# Substitutions in a nanobody against a winged helix-turn-helix protein

The target is a winged helix-turn-helix domain-containing protein.

Target sequence: MKTLTQKERIIRHLKDKGSITSLEAMREYGIMRLTSRVCELKNEGYLIRSEFVSSKNRYNEPVSFSKYSLIS

Starting nanobody, numbered sequentially along the chain: EVQLVESGGGVVQPGRSLRLSCAASGFTFSKFAMSWVRQAPGKGLEWIGDIMTTGYAVYNPSLKSLVTISRDDSTNTLYLQMNSLRAEDTAIYYCAKGSLSLDKYFGLWGKGTLVTVSS

Computed backbone of the complex, before any changes:
Amino acid sequence: MKTLTQKERIIRHLKDKGSITSLEAMREYGIMRLTSRVCELKNEGYLIRSEFVSSKNRYNEPVSFSKYSLIS
Amino acid sequence: EVQLVESGGGVVQPGRSLRLSCAASGFTFSKFAMSWVRQAPGKGLEWIGDIMTTGYAVYNPSLKSLVTISRDDSTNTLYLQMNSLRAEDTAIYYCAKGSLSLDKYFGLWGKGTLVTVSS
């Protein structure tokens, strides 16, 4: 079994969890350009919804990041 | 323009295996994920699995041990191998262009091939 590509890891994550954030992608898989990978996946026929999610960092400062979900 | 033609269905005894094919035309097959779904008589659609352009497949967890999806980009053909068939696997089997998360891709399906599992 070969090492999974970044796109394969994203698809496995989406099928397992329903969604993926840019933070999760970086933490779990070291994926730094999630938006680019998702764009490629959409072009390959995946139905993926994008949204912004707001949170706070460890300094209690507001941050926002992308969240991607399979459309259901 | 886009055509998907499923074949390989028929009557098969319980416990046997069957391989379905899906011939694709009218698009660049190698650039798209492909899916298999089925519909048993009087039931809704059931997602079987998807296969990525890389050959990586993901499956419905309830079917994972029974099915294998593969693709041959040189012949523009998608395959579904089904093992240890049961009466409950009787259904019309459809291939689809792209990944189905529900019924979002109804216009991109083949006509289906009937599999009847009967003793």
């Amino acid at each position: 079994m070969k090492t999974l590509t970044q796109k394969e890891r994203i698809i496995r994550h989406l099928k397992d969890k329903g969604s993926i954030t840019s933070l999760e992608a970086m933490r779990e898989y070291g994926i730094m350009r999630l938006t680019s990978r998702v764009c490629e996946l959409k072009n390959e026929g995946y139905l993926i919804r994008s949204e912004f999610v707001s949170s706070k960092n460890r300094y209690n400062e507001p941050v926002s990041f992308s969240k991607y979900s399979l459309i259901s | 323009e886009v055509q998907l033609v499923e074949s390989g269905g028929g009557v098969v005894q319980p416990g046997r295996s069957l391989r379905l094919s899906c011939a694709a035309s009218g698009f660049t097959f190698s650039k798209f994920a492909m899916s298999w779904v089925r519909q048993a008589p009087g039931k809704g659609l059931e997602w079987i699995g998807d296969i990525m352009t890389t050959g990586y497949a993901v499956y419905n967890p309830s079917l994972k041990s029974l099915v294998t999806i593969s693709r041959d980009d040189s012949t523009n053909t998608l395959y579904l191998q089904m093992n240890s068939l049961r009466a409950e696997d009787t259904a019309i089997y459809y291939c689809a262009k792209g990944s189905l998360s529900l019924d979002k891709y109804f216009g991109l399906w083949g006509k289906g091939t009937l599999v009847t599992v009967s003793s």

All structures and binding effects described here are computed predictions, not laboratory measurements.

## M52L

Met52, in the binder's CDR2 loop, rests against target residues Lys7, Glu8, Ile11 and Tyr46. Is the M52L variant predicted to be a poorer binder than its parent sequence, the starting nanobody?

Yes, it is modelled as poorer, so Met52 stays. The variant has no reliable pose, but branched leucine may fit this patch less well than flexible methionine.

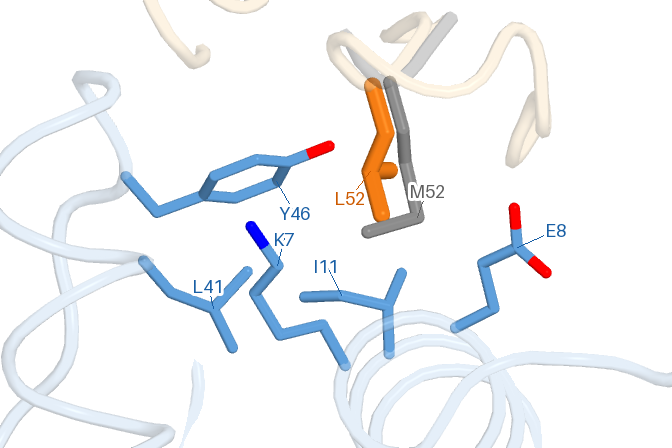
M52L beside target Lys7, Glu8, Ile11 and Tyr46, with the old side chain in gray, the new one in orange and target residues in blue. These views use one predicted model apiece and draw its polar contacts as dashes; the discussion ignores those that don't recur across predictions.

## T54S

Thr54 in CDR2 hydrogen-bonds to Glu8, on a target helix. Is T54S expected to improve, impair or maintain binding?

It is predicted to improve binding, and joins the parent sequence. Serine keeps the hydrogen bond while shedding a methyl group, so the contacts alone do not explain the gain.

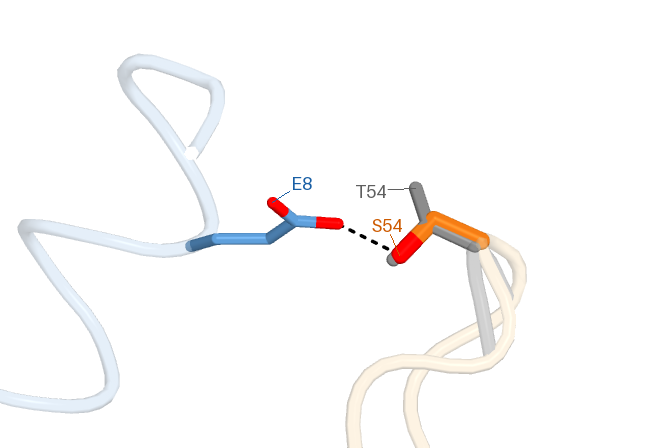
T54S beside target Glu8.

## S99Q

Ser99 in CDR3 shares a backbone hydrogen bond with Gly45 and touches Tyr46, both in a target loop. What happens to binding in the S99Q variant?

Predicted binding goes up, and the substitution is carried forward. Gln99 retains those contacts, lies against target Leu47, and hydrogen-bonds to the target backbone at Leu47 and Ile71. Its longer side chain probably delivers an amide to groups that serine cannot reach.

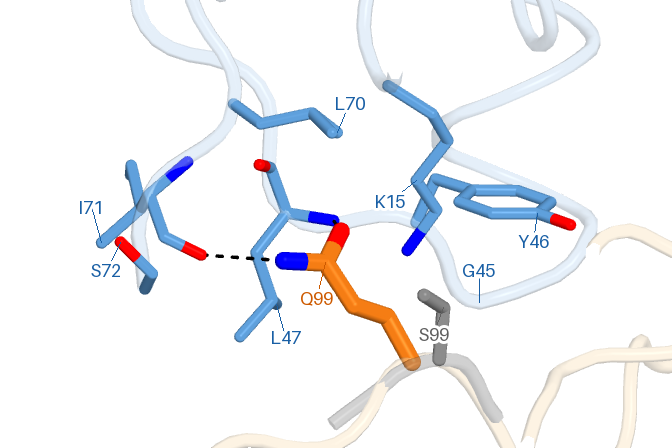
S99Q with target Gly45, Tyr46, Leu47 and Ile71.

## Q99W

The binder's Gln99 now links target Gly45, Tyr46, Leu47 and Ile71. Is the Q99W variant modelled as a poorer binder than the parent sequence?

Yes, it is predicted to be far poorer, and Gln99 stays. No dependable pose emerges. Tryptophan's rigid ring system presumably cannot reproduce the amide's hydrogen bonds.

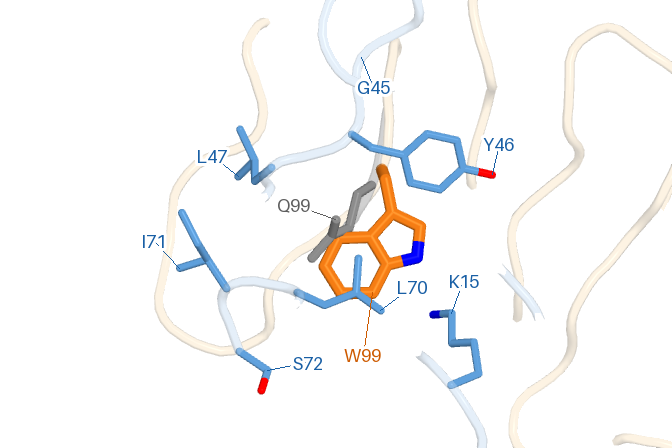
Q99W with target Gly45, Tyr46, Leu47 and Ile71.

## K31Y

Lys31 in CDR1 only grazes target Asn43 and Glu44. Would you expect K31Y to improve, impair or maintain binding?

It is predicted to impair binding severely, so Lys31 remains. The variant cannot be placed with confidence. Losing a positive charge near Glu44 may matter, but such faint contacts do not explain so large an effect.

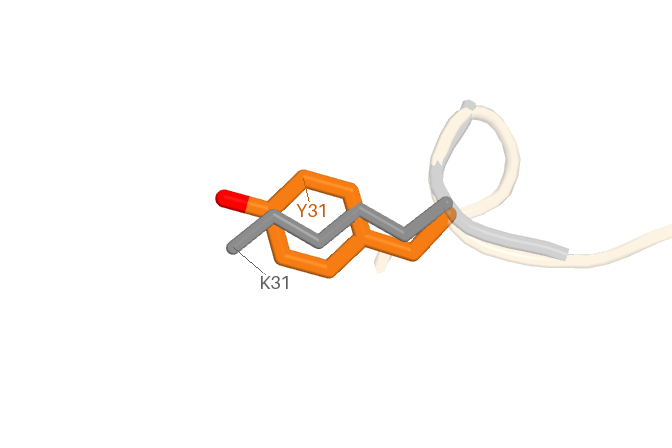
K31Y, with the variant laid onto the parent sequence's pose.

## Q99Y

The binder's Gln99 hydrogen-bonds to the target backbone at Gly45, Leu47 and Ile71. What happens to binding with Q99Y?

It is expected to drop sharply, and the substitution is set aside. Tyr99 keeps the Gly45 bond, touches target Lys15, Tyr46 and Leu70, and hydrogen-bonds to Lys15. The new contacts apparently cannot make up for the lost bonds to Leu47 and Ile71.

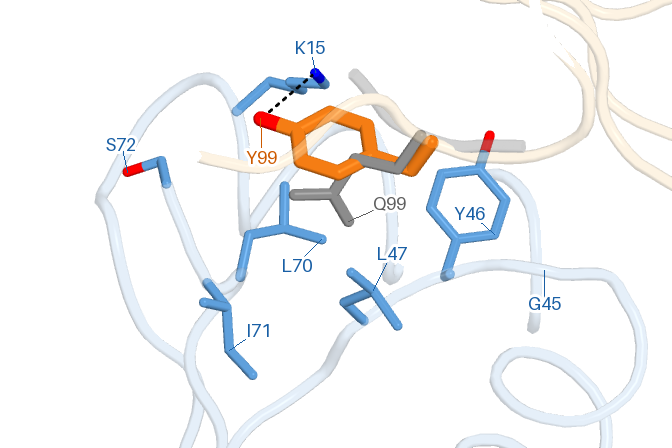
Q99Y with target Lys15, Gly45, Tyr46, Leu47, Leu70 and Ile71.

## Q99V

Besides its hydrogen bonds, the binder's Gln99 leans on target Tyr46 and Leu47. Is the Q99V variant predicted to be a poorer binder than the parent sequence?

Yes, it is modelled as poorer and is not kept. Val99 merely brushes target Gly45, probably being too short and nonpolar to stand in for glutamine.

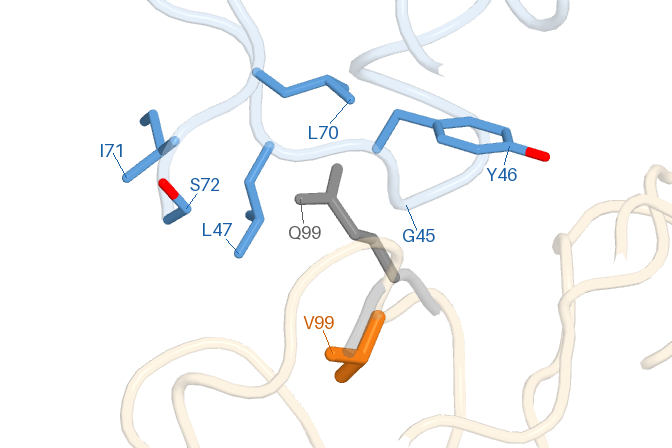
Q99V with target Gly45, Tyr46, Leu47 and Ile71.

## L100V

Leu100 in CDR3 makes no lasting contact with the target. Is L100V expected to improve, impair or maintain binding?

It is predicted to improve binding, and enters the parent sequence. Val100 has no steady contact either, but neighboring Ser101 gains a hydrogen bond to the backbone of target Ser72. The beta-branched valine may act indirectly, by shaping the loop.

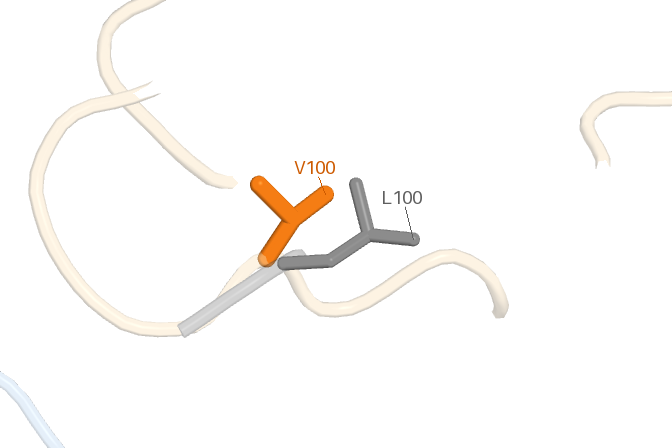
L100V in the binder's CDR3.

## Q99I

Next to Val100, the binder's Gln99 still engages target Gly45, Tyr46, Leu47 and Ile71. What happens to binding in the Q99I variant?

Computed binding falls steeply, so glutamine is retained. Ile99 holds on to Gly45 and Tyr46 but loses Leu47 and Ile71, and the binder's Ser101 loses its bond to target Ser72. The amide may therefore help position the adjoining loop too.

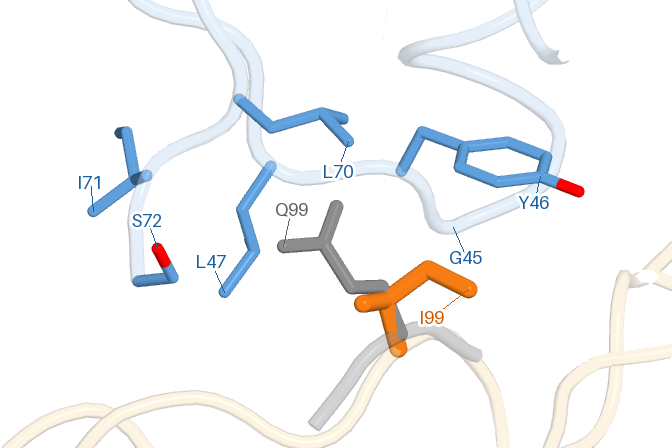
Q99I with target Gly45, Tyr46, Leu47, Ile71 and Ser72.

## Y56K

Tyr56 in CDR2 lies against target Leu4 and Glu8. Is the Y56K variant modelled as a poorer binder than the parent sequence?

Yes, it is predicted to be much poorer, and Tyr56 stays. The bound arrangement is uncertain. Lysine could in principle pair with Glu8, but the ring's broad packing surface seems to matter more.

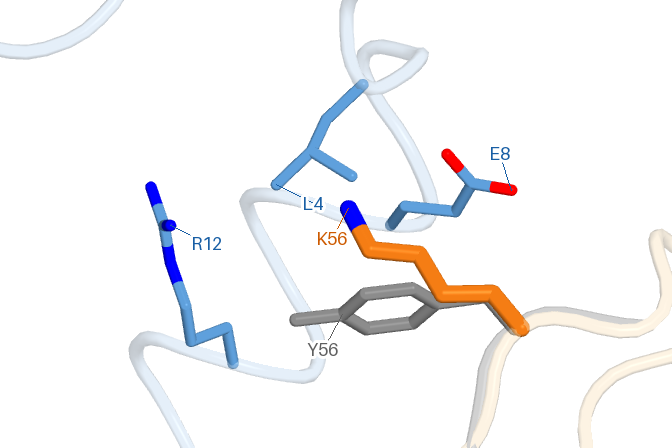
Y56K laid onto the parent sequence's pose, near target Leu4, Glu8 and Arg12.

## S54D

The binder's Ser54 hydrogen-bonds to target Glu8. Is S54D expected to improve, impair or maintain binding?

It is predicted to impair binding greatly, so Ser54 remains. No convincing pose is found. Serine and threonine can both donate a hydrogen bond to Glu8, whereas negatively charged aspartate probably repels it.

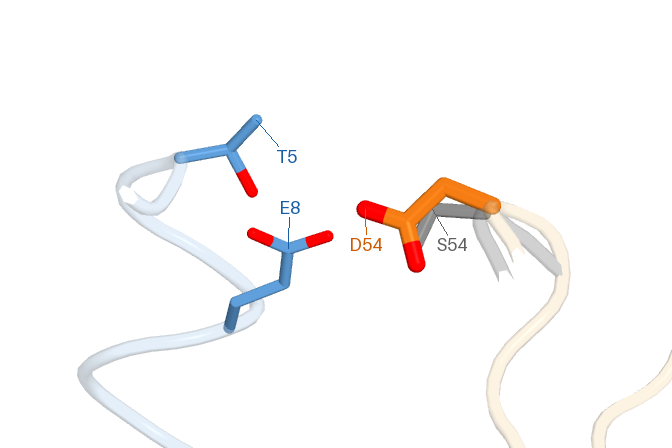
S54D laid onto the parent sequence's pose, near target Thr5 and Glu8.

## D50T

Asp50 in CDR2 forms a salt bridge with Lys15, on a target helix. What happens to binding with D50T?

Predicted binding goes far down, and Asp50 is kept. The variant has no trustworthy pose, but neutral threonine cannot form a salt bridge, which plausibly accounts for the loss.

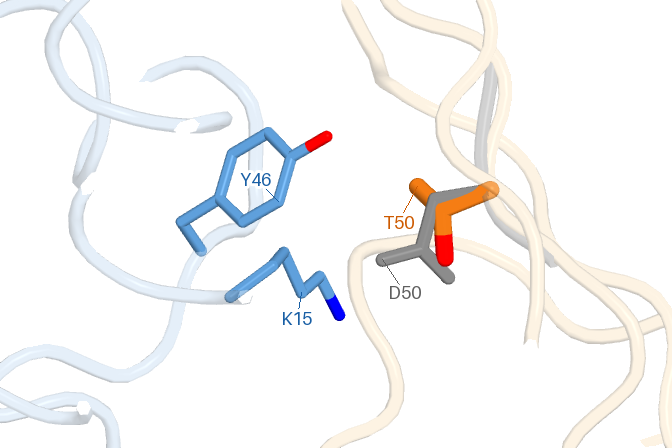
D50T laid onto the parent sequence's pose, near target Lys15 and Tyr46.

## V58D

Val58 in CDR2 sits against target Lys15. Is the V58D variant predicted to be a poorer binder than the parent sequence?

Yes, it is computed to be far poorer, so Val58 stays. The variant's placement on the target is unresolved. Valine may cover the hydrocarbon stem of Lys15, where a charge would be costly to bury.

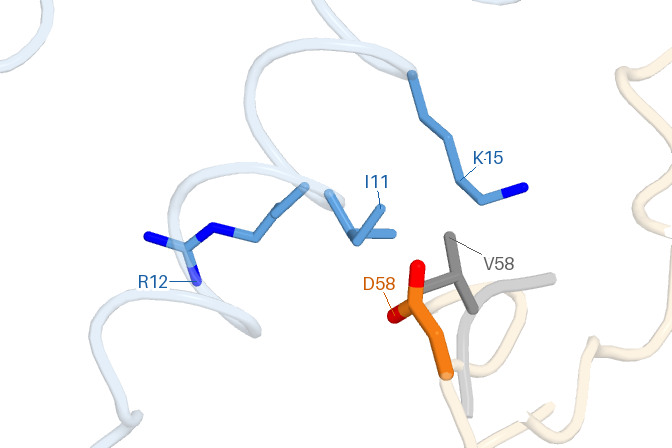
V58D with target Ile11, Arg12 and Lys15.

## D103N

Asp103 in CDR3 touches Ser72, at the end of the target chain. Would you expect D103N to improve, impair or maintain binding?

It is predicted to leave binding about the same, and the parent sequence keeps Asp103. Asn103 preserves the contact and adds a hydrogen bond to the Ser72 backbone. At a chain end, that bond may be worth little more than one to water.

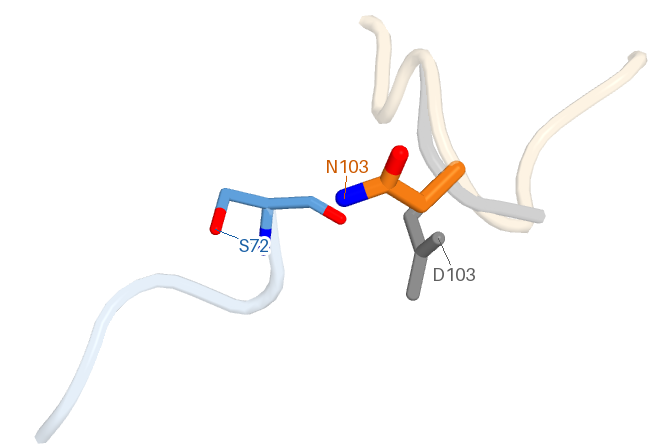
D103N beside target Ser72.

## D50G

The binder's Asp50 pairs its negative charge with target Lys15. What happens to binding in the D50G variant?

It is expected to decline sharply, and the substitution is dropped. Gly50 makes no stable target contact. The binder's Met52 also loses target Tyr46, and Gln99 loses its bond to target Leu47. As with threonine, the missing salt bridge is the probable cause, and that bridge may support nearby contacts as well.

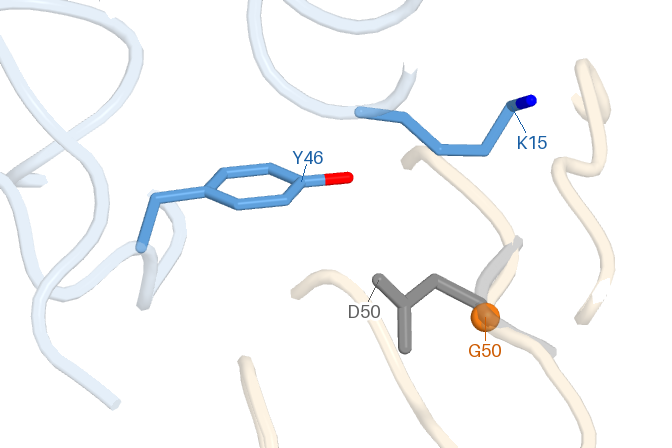
D50G with target Lys15 and Tyr46.

## A33Y

Ala33 in CDR1 shares a backbone hydrogen bond with target Glu44 and touches target Tyr46. Is the A33Y variant modelled as a poorer binder than the parent sequence?

Yes, it is predicted to be poorer, so Ala33 remains. Tyr33 keeps those contacts and reaches target Gly45. However, the binder's Met52 and Gln99 both lose Tyr46, and Gln99 loses its Gly45 bond, suggesting that the ring crowds its neighbors.

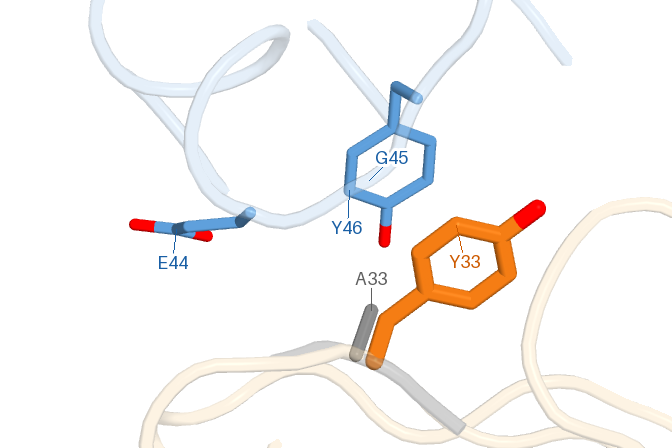
A33Y with target Glu44, Gly45 and Tyr46.

## T54S, S99Q and L100V together

The best design overall carries T54S, S99Q and L100V. It is predicted to bind far better than the starting nanobody, and its interface is modelled with confidence.

Final sequence: EVQLVESGGGVVQPGRSLRLSCAASGFTFSKFAMSWVRQAPGKGLEWIGDIMTSGYAVYNPSLKSLVTISRDDSTNTLYLQMNSLRAEDTAIYYCAKGQVSLDKYFGLWGKGTLVTVSS

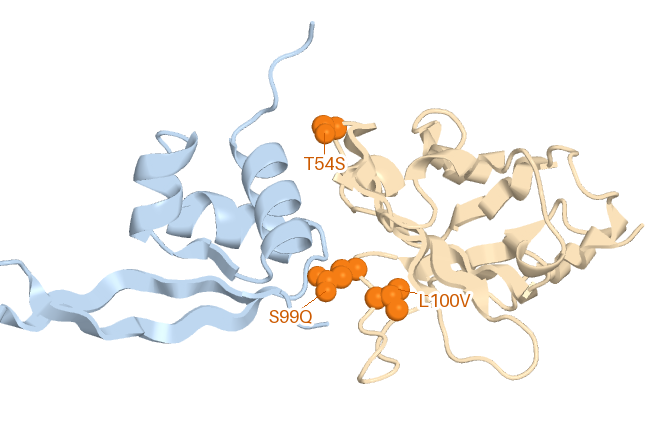
The final complex, with the target in pale blue, the binder in pale orange and the side chains changed by T54S, S99Q and L100V as orange spheres.

## What this target wants from a binder

Along the target helix bearing Glu8 and Lys15, the predictions favor a binder with flexible Met52, a small hydroxyl side chain at 54 and aromatic Tyr56. Lys15 is best met by acidic Asp50 and nonpolar Val58, alongside framework Trp47, which is untested.

Around target Glu44 to Leu47, they favor small Ala33 and especially Gln99, whose amide appears to tie into the target backbone at Leu47 and Ile71. The binder's Val100 seems to help indirectly, lysine is preferred to tyrosine at 31, and position 103 accepts aspartate or asparagine.

The predictions argue against neutralizing binder position 50, placing aspartate at 54 or 58, or using leucine at 52 or lysine at 56. They also disfavor a bulky ring at 33 and aromatic or branched nonpolar side chains at 99, even where these make new contacts.